# Editing a nanobody against ribosomal protein uL24

The target is the bacterial large ribosomal subunit protein uL24.

Target sequence: MRLRVGDRVKVITGKDVGQVSRISRVIPKMNKVIVEGVNTARRHQRPQSGTMQGGIIDKDMPIDASNVMIVCEECGPTKVGKRFDDRGKHRVCRKCGGDL

Starting nanobody, numbered sequentially along the chain: EVQLVESGGGVVQPGGSLRLSCAASGFTLSTYAMYWYRQAAGIERELIASIYRKGYRDYVDSVKGRFTISRDNSENTMYLQMNSLRAEDTGLYYCAKDPSPYGGRSGGGGKLADVWGQGTLVTVSS

Structure prediction before any mutation:
């Protein structure tokens, strides 16, 4: 999977299309991501330790990684390229060559 | 201190125009991706327009063709030109700053925006 936690992404299909946010979790085995504030659903959550109470909460649910496009802070929505150099293999914006 | 201050909101008839301003202080606006959001009563804020560091501009479908995001680097100010206004455009309009300090993706602790203005009210009514 080319996407990582913290990536800025744009939702390109579905009910949240056009929204830009950051990836909070990656699920590589299923090719899915969780994006903050995207695909939010109500869930029953059991009580946990500390101050958190059980009950109904809003939870961001996984979406297919193909439903988002990485966003370069320079160029906007873009495709992932790769560069090999002294630091090894790393992701770059295919429009400007900047690190992603 | 880093601040964003919106202005230019008001009451306008359907079909009218308004220009919102977002004055930035404490940072150089053109070195960050910047956003406009709006919030109607009882609804969460929605992103409506974005401007990226090289000037690429993006919009949600509901405002595309009617709204234009822009900036004036000499005045350190971002704008939202709103044309052909409709009743559903009524709401509080906020500008917001992306937290990315180095062109990387890890700034701001996972949130898209780290600094918000106070909002300026736009009312579209006949």
């Amino acid at each position: 999977m080319r996407l990582r936690v913290g990536d800025r992404v744009k939702v390109i299909t579905g009910k949240d299309v056009g929204q830009v946010s950051r990836i909070s979790r990656v699920i590589p085995k299923m090719n899915k991501v969780i994006v903050e504030g995207v695909n939010t659903a109500r869930r029953h959550q059991r009580p946990q330790s500390g101050t958190m109470q059980g009950g109904i909460i809003d939870k961001d649910m996984p979406i297919d990684a193909s439903n988002v496009m990485i966003v370069c802070e320079e160029c906007g929505p873009t495709k992932v390229g790769k560069r090999f150099d002294d630091r090894g293999k790393h992701r770059v914006c295919r429009k400007c060559g900047g690190d992603l | 201190e880093v601040q964003l201050v919106e202005s230019g909101g008001g009451v306008v008839q359907p079909g009218g125009s308004l220009r919102l301003s977002c004055a930035a202080s404490g940072f150089t606006l053109s070195t960050y991706a910047m956003y406009w959001y709006r919030q109607a009563a009882g609804i969460e804020r929605e992103l409506i327009a974005s401007i990226y560091r090289k000037g690429y501009r993006d919009y949600v479908d509901s405002v595309k063709g009617r709204f234009t995001i822009s900036r004036d680097n000499s005045e350190n100010t971002m704008y939202l030109q709103m044309n052909s206004l409709r009743a559903e455009d009524t709401g509080l309009y906020y500008c917001a700053k992306d937290p990315s300090p180095y062109g990387g993706r890890s700034g701001g602790g996972g949130k898209l925006a780290d600094v918000w203005g106070q909002g300026t009210l736009v009312t579209v009514s006949s």

All structures and binding outcomes here come from computational prediction, and none has been measured.

## Candidate 1: D98T

The starting design is our first baseline. Its D98, in CDR3, forms salt bridges with target R8 and R22, and the edit replaces it with threonine. For binding to the target, D98T is predicted to be severely detrimental. The nanobody can no longer be placed reliably on uL24. A small, uncharged side chain probably offers these arginines too little to replace the carboxylate.

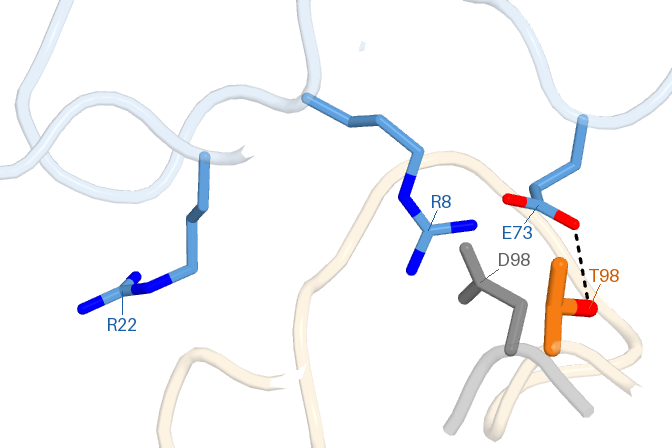
D98T, with the old side chain in gray, the new one in orange, and target R8, R22 and E73 in blue. Each close-up shows one of several predicted models, with close polar atoms joined by dashes; the text follows the consensus of the predictions, so the two can differ.

## Candidate 2: K111L

Binder K111, in CDR3, hydrogen-bonds through its backbone to target R22. The K111L variant is predicted to bind less tightly than the baseline. Leucine only grazes target S21, and the bond to R22 disappears, although binder G110 gains a backbone hydrogen bond to S21. Leucine has the same backbone groups as lysine, so the loss suggests that the side chain influences how the loop lies.

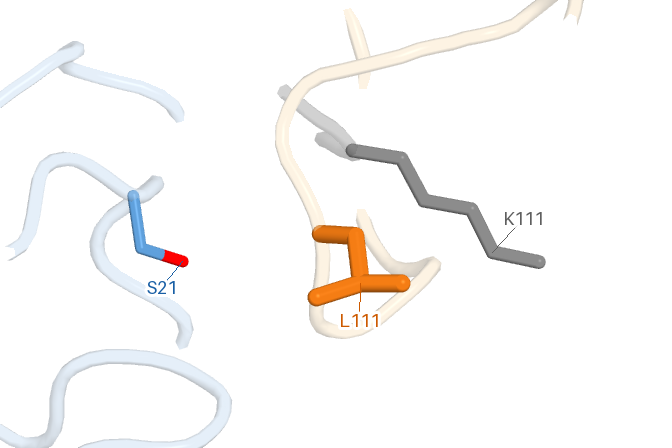
K111L near target S21, with the old binder laid onto the new pose.

## Candidate 3: R105K

Binder R105, in CDR3, rests against target R4, G6 and D7, close to the like charges of target R4 and R91. R105K appears to have essentially no effect on predicted binding, and the baseline stays. Lysine gives up those contacts and just reaches target L100. The arginine's packing may be worth little, or may be offset by charge repulsion.

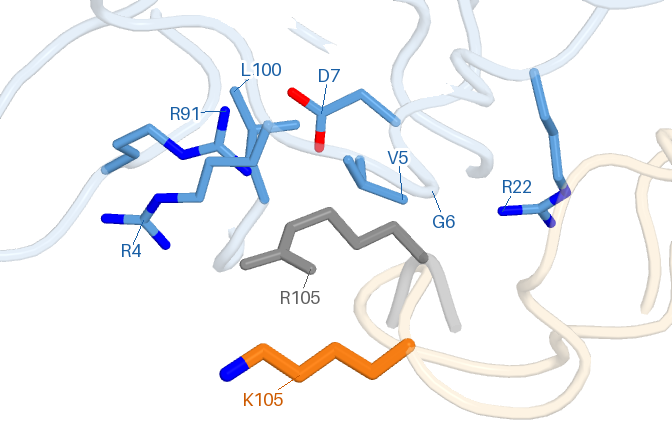
R105K, with target residues including R4, G6, D7, R91 and L100.

## Candidate 4: D58G

Binder D58, in CDR2, forms a salt bridge with target K10, and the edit to glycine removes its side chain. Predicted affinity for the D58G variant goes down. Glycine makes no lasting contact with the target. The missing charge pair is the simplest explanation, though a looser backbone could also contribute.

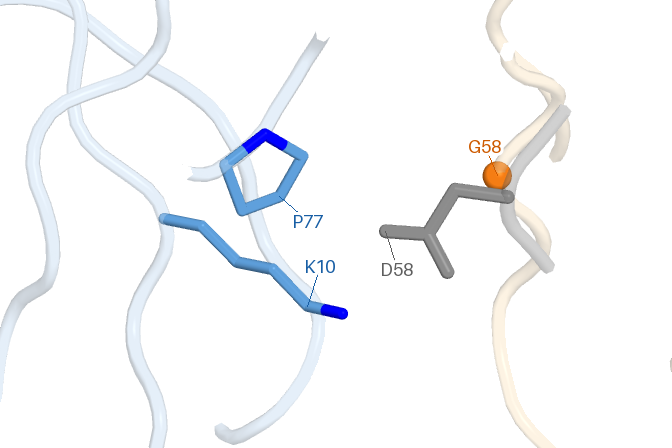
D58G, with target K10 and P77.

## Candidate 5: G110M

Binder G110, in CDR3, only brushes target R22 and E36. Carrying G110M, the nanobody is expected to be a stronger binder than the baseline. Methionine lies against target V5, and neighboring binder K111 now packs against target E36. The added packing probably outweighs a new approach of like charges between binder E44 and target D58. G110M joins the baseline.

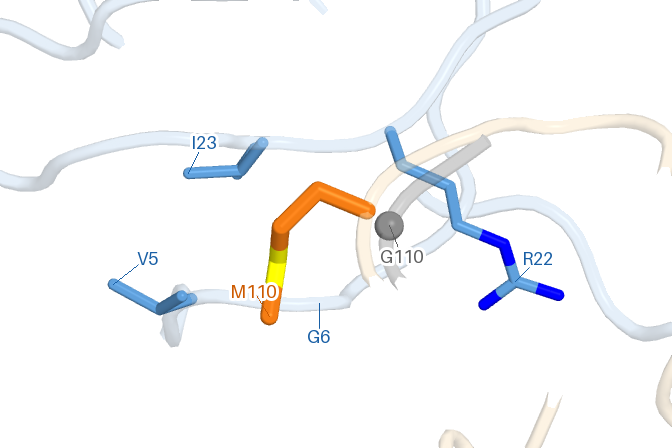
G110M, with target V5, G6, R22 and I23.

## Candidate 6: Y52N

Binder Y52, in CDR2, sits against target V71, E73 and G76. Taken alone, the edit to asparagine is predicted to make binding far weaker than the baseline's. No dependable bound arrangement emerges. The broad tyrosine ring likely covers this patch in a way that a short, polar amide cannot.

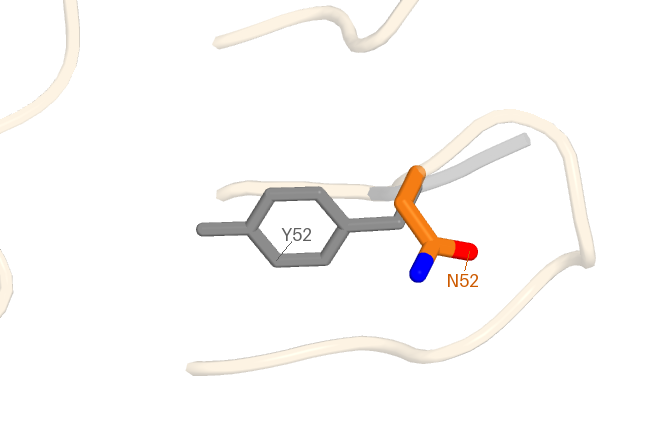
Y52N, with the old binder laid onto the new pose and no target residue near enough to draw.

## Candidate 7: R105K

R105K returns, now alongside M110. In this baseline, binder R105 contacts target R4, G6 and D7, hydrogen-bonds to the backbone of target V5, and remains near the positive charges of target R4 and R91. For predicted binding, the edit is neutral, and it is not kept. Lysine retains only the proximity to R4's charge, which suggests that even the hydrogen bond brings little net benefit.

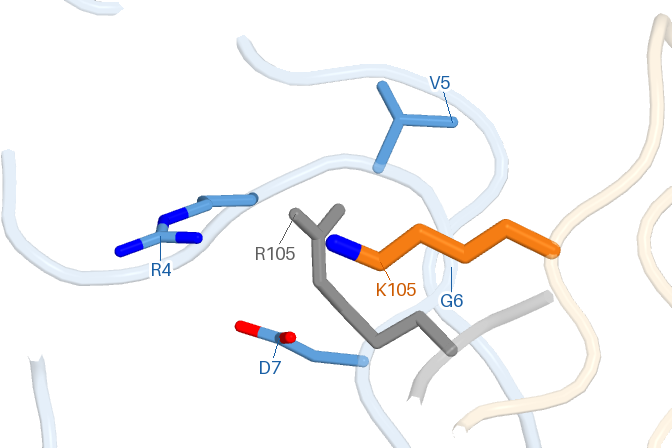
R105K near target R4, V5, G6 and D7, with the old binder laid onto the new pose.

## Candidate 8: K111R

Besides its backbone hydrogen bond to target R22, binder K111 now has packing and a salt bridge with target E36. The K111R variant is modelled as binding about as tightly as the baseline, so lysine stays. Arginine keeps the backbone bond but loses the E36 contacts. Read together with K111L, this suggests that the bond to R22 matters more than the salt bridge.

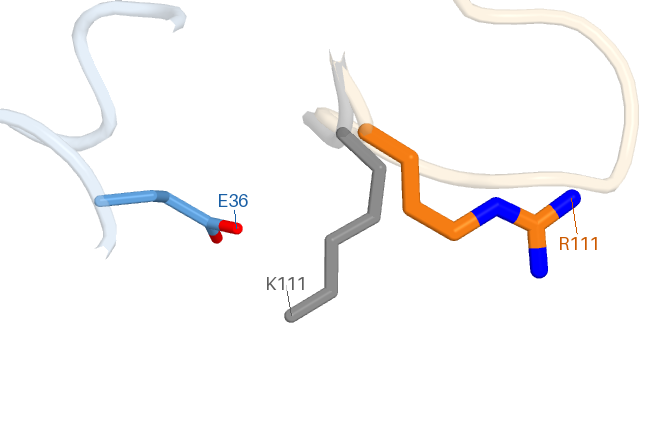
K111R, with target E36.

## Candidate 9: M110L

Binder M110 leans on target V5, and the edit substitutes the branched side chain of leucine. M110L appears to leave computed binding about where it was, and methionine is retained. Leucine settles against target S24 instead. This position seems able to trade one nearby packing partner for another.

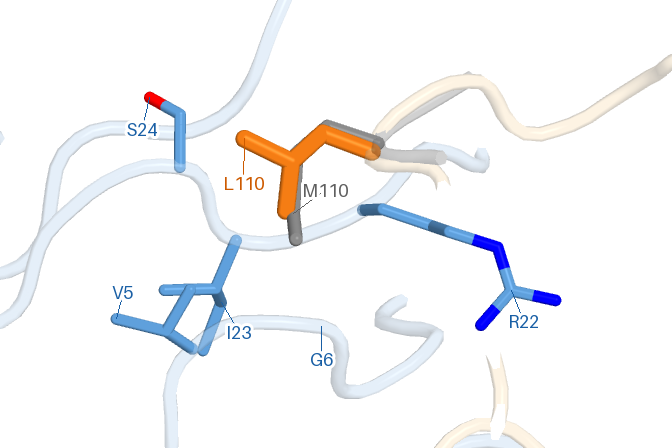
M110L, with target V5, G6, R22, I23 and S24.

## Candidate 10: L112D

Binder L112, in CDR3, nestles among target R8, V20 and S21. Predicted affinity for the L112D variant drops sharply. Aspartate finds no stable partner, and the nanobody shifts on the target. Binder L47 leaves target V20 and binder M110 leaves target V5, although binder R53 gains a backbone hydrogen bond to target E73. Despite the positive charge of R8, this spot probably calls for nonpolar packing, which valine and the carbon chain of arginine can both offer.

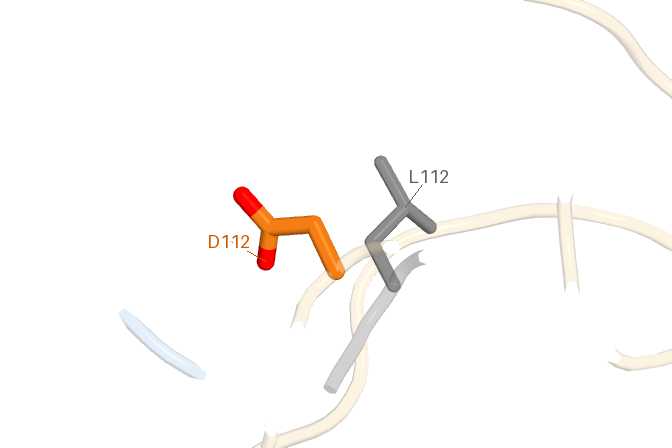
L112D, with the old binder laid onto the new pose and no target residue near enough to draw.

## Candidate 11: S100G

Binder S100, in CDR3, hydrogen-bonds to target E73. With S100G, the nanobody is predicted to be a stronger binder than the baseline. Glycine loses that bond and makes only glancing contact with target R8, R22 and E73, so the contacts do not explain the gain. Its small size or backbone freedom may let the loop settle more comfortably. The baseline now carries G110M and S100G.

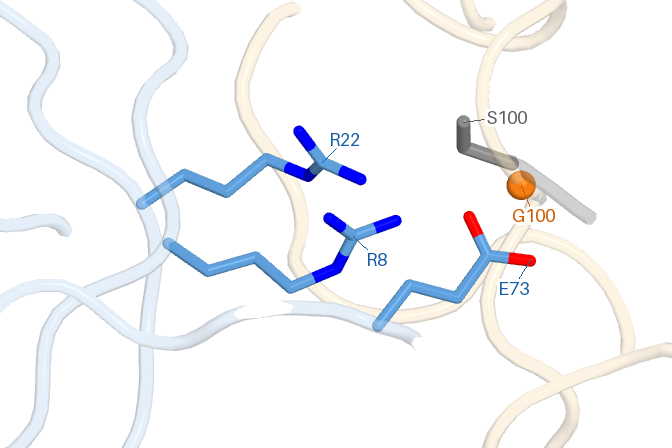
S100G, with target R8, R22 and E73.

## Candidate 12: L112G

Binder L112 still contacts target R8, V20 and S21, and this edit strips away its side chain. By itself, L112G is expected to leave the nanobody binding much less tightly than the baseline. The prediction yields no trustworthy complex. Because glycine adds no charge, the result suggests that losing leucine's packing is damaging in its own right.

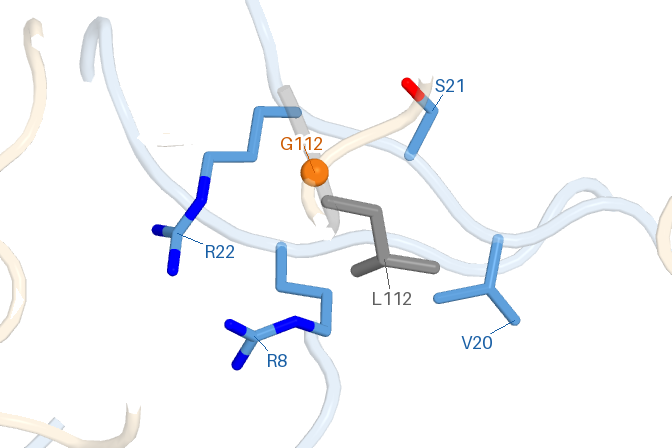
L112G, with target R8, V20, S21 and R22.

## Candidate 13: Y35N

Binder Y35, in CDR1, makes only faint contact with target R8. For binding to the target, Y35N is computed to be highly detrimental. The nanobody's placement becomes uncertain, which so light a contact does not explain. The tyrosine may support the nanobody's own structure, perhaps by bracing the binding loops.

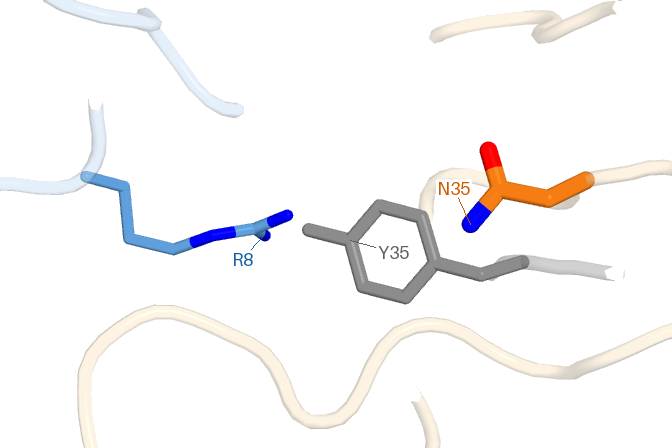
Y35N, with target R8.

## Candidate 14: D98W

Binder D98 pairs with target R8 and R22 while lying near the like charge of target E73. The D98W variant is predicted to bind less tightly than the baseline. Tryptophan exchanges the salt bridges for packing against target R8 and V71, and binder Y52 gains contact with target P77. Meanwhile, binder R53 loses its salt bridge to target E73, and binder M110 and K111 lose their packing against target S24 and E36, respectively. The large ring seems to compensate only partly for the missing charge.

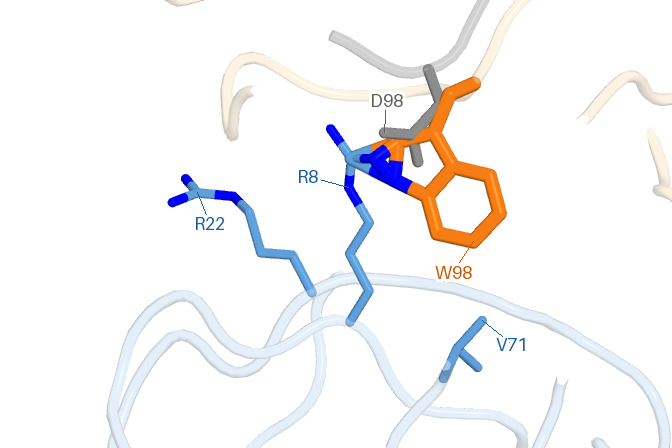
D98W, with target R8, R22 and V71.

## Candidate 15: M110V

In the current baseline, binder M110 touches target V5 and S24. M110V appears to make no real difference to predicted binding and is not carried forward. Valine keeps the S24 contact without reaching V5. As with leucine, a nonpolar side chain that packs somewhere on this patch seems to be enough.

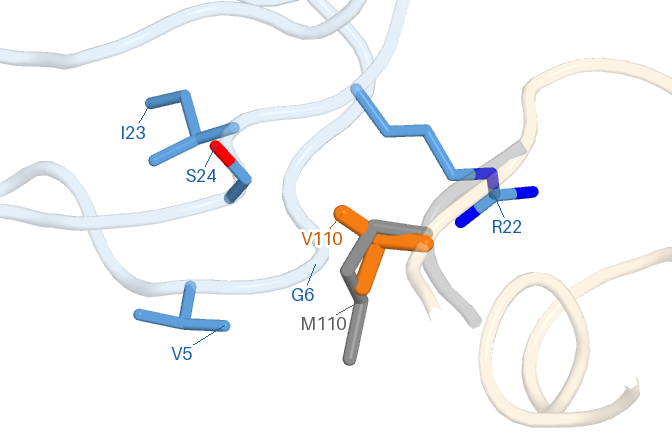
M110V, with target V5, G6, R22, I23 and S24.

## Candidate 16: M110D

The same methionine, lying against target V5 and S24, now becomes aspartate. Computed affinity for the M110D variant falls. Aspartate merely skims target R22 and E36, much as the original glycine did. The likely cost is lost packing, and a carboxylate may also be poorly placed near the acidic E36.

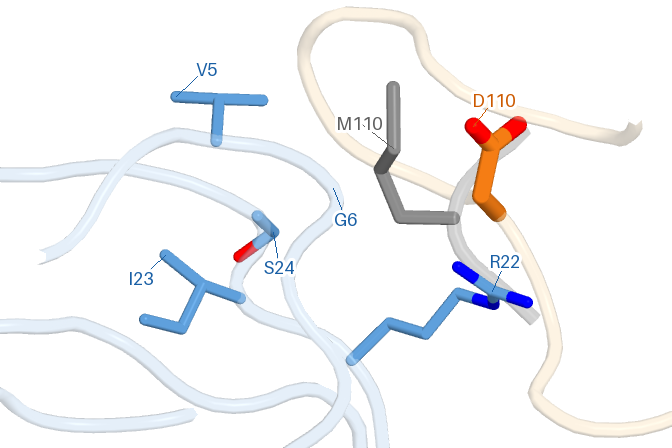
M110D, with target V5, G6, R22, I23 and S24.

## Candidate 17: P99V

Binder P99, in CDR3, has only marginal contact with target R22. Carrying P99V, the nanobody is modelled as a stronger binder than the baseline. Valine just brushes target R8 and R22. Binder D98 loses its salt bridge to R22, and binder K111 loses its packing and salt bridge with target E36. These changes do not account for the gain, though releasing proline's backbone constraint may help the loop fit. P99V joins G110M and S100G in the baseline.

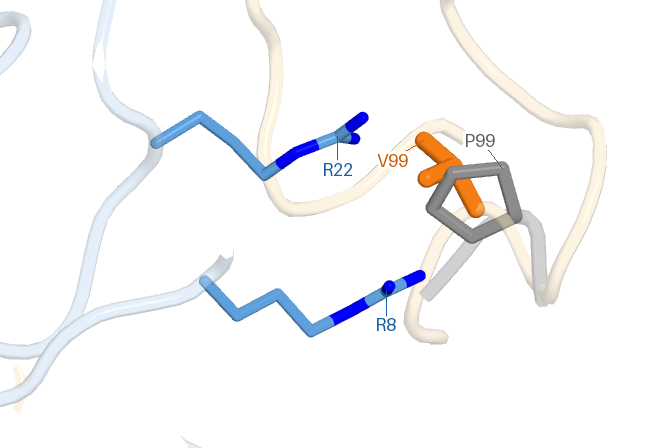
P99V, with target R8 and R22.

## Candidate 18: L112F

Binder L112 now sits among target R8, V20 and R22, and the edit introduces an aromatic ring. On its own, L112F is predicted to weaken binding greatly relative to the baseline. No convincing binding mode is found. Phenylalanine is hydrophobic too, but larger and flatter than leucine. Together with aspartate and glycine, it points to a site that selects for size and shape as well as nonpolar character.

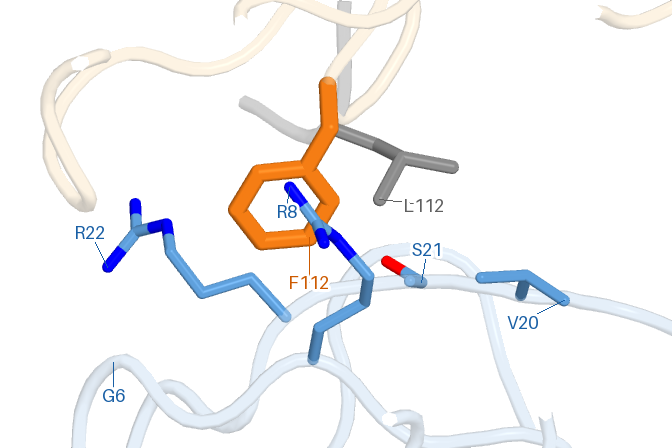
L112F, with target G6, R8, V20, S21 and R22.

## Candidate 19: R53H

Binder R53, in CDR2, packs against target E73 and E74, makes backbone-to-backbone hydrogen bonds with them, and forms a salt bridge with E74. For predicted binding, R53H is strongly detrimental. The nanobody shifts, leaving histidine with only a backbone hydrogen bond to E73. Binder Y35 and Y52 gain contacts with target R8, and binder K54 with E73, but framework residue L47 loses its hold on target Q19. Shorter and mostly uncharged, histidine probably cannot anchor CDR2 on this acidic loop.

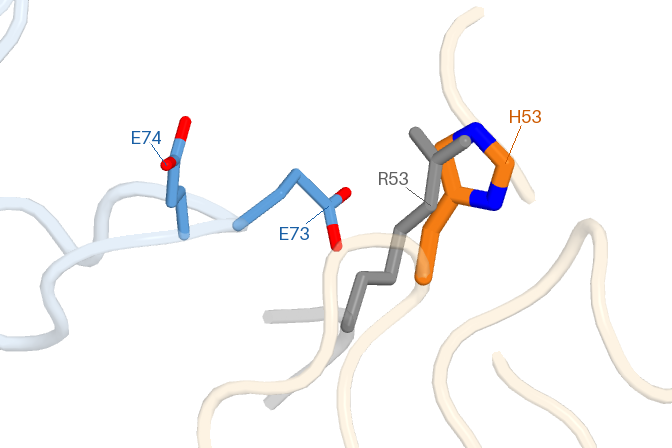
R53H, with target E73 and E74.

## The resulting design

The best design is candidate 17, which carries P99V, S100G and G110M, all in CDR3. It is predicted to bind far better than the starting nanobody, and its interface is modelled with confidence.

Final sequence: EVQLVESGGGVVQPGGSLRLSCAASGFTLSTYAMYWYRQAAGIERELIASIYRKGYRDYVDSVKGRFTISRDNSENTMYLQMNSLRAEDTGLYYCAKDVGPYGGRSGGGMKLADVWGQGTLVTVSS

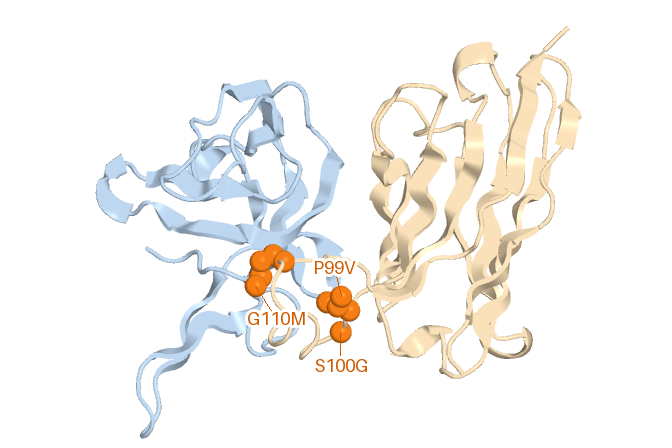
The whole final complex, with the target in pale blue, the binder in pale orange, and the side chains that differ from the start as orange spheres.

## What uL24 wants from a binder

In CDR2, the predictions favor an aromatic Y52 against target V71, E73, C75 and G76, a long, positive R53 at target E73 and E74, and an acidic D58 opposite target K10. Binder L47, K54, Y56, V60 and P101 also line the interface, but no edit tests them.

In CDR3, they favor an acidic D98 facing target R8, and leucine at 112 among target R8, V20 and R22. Position 110 does best with a nonpolar side chain near target V5 and S24, where methionine, leucine and valine fare alike. Lysine or arginine at 111 preserves the backbone bond to target R22, and either is tolerated at 105. Valine at 99 and glycine at 100 are preferred, possibly for the loop shape they allow. In the final complex, the backbone of binder G100 hydrogen-bonds to target R8.

The predictions argue against removing the binder's charges at 53, 58 or 98, placing aspartate at 110 or leucine at 111, and making 112 acidic, tiny or bulkier. They also disfavor trading either Y52 or Y35 for a small polar residue, even though Y35 hardly meets the target.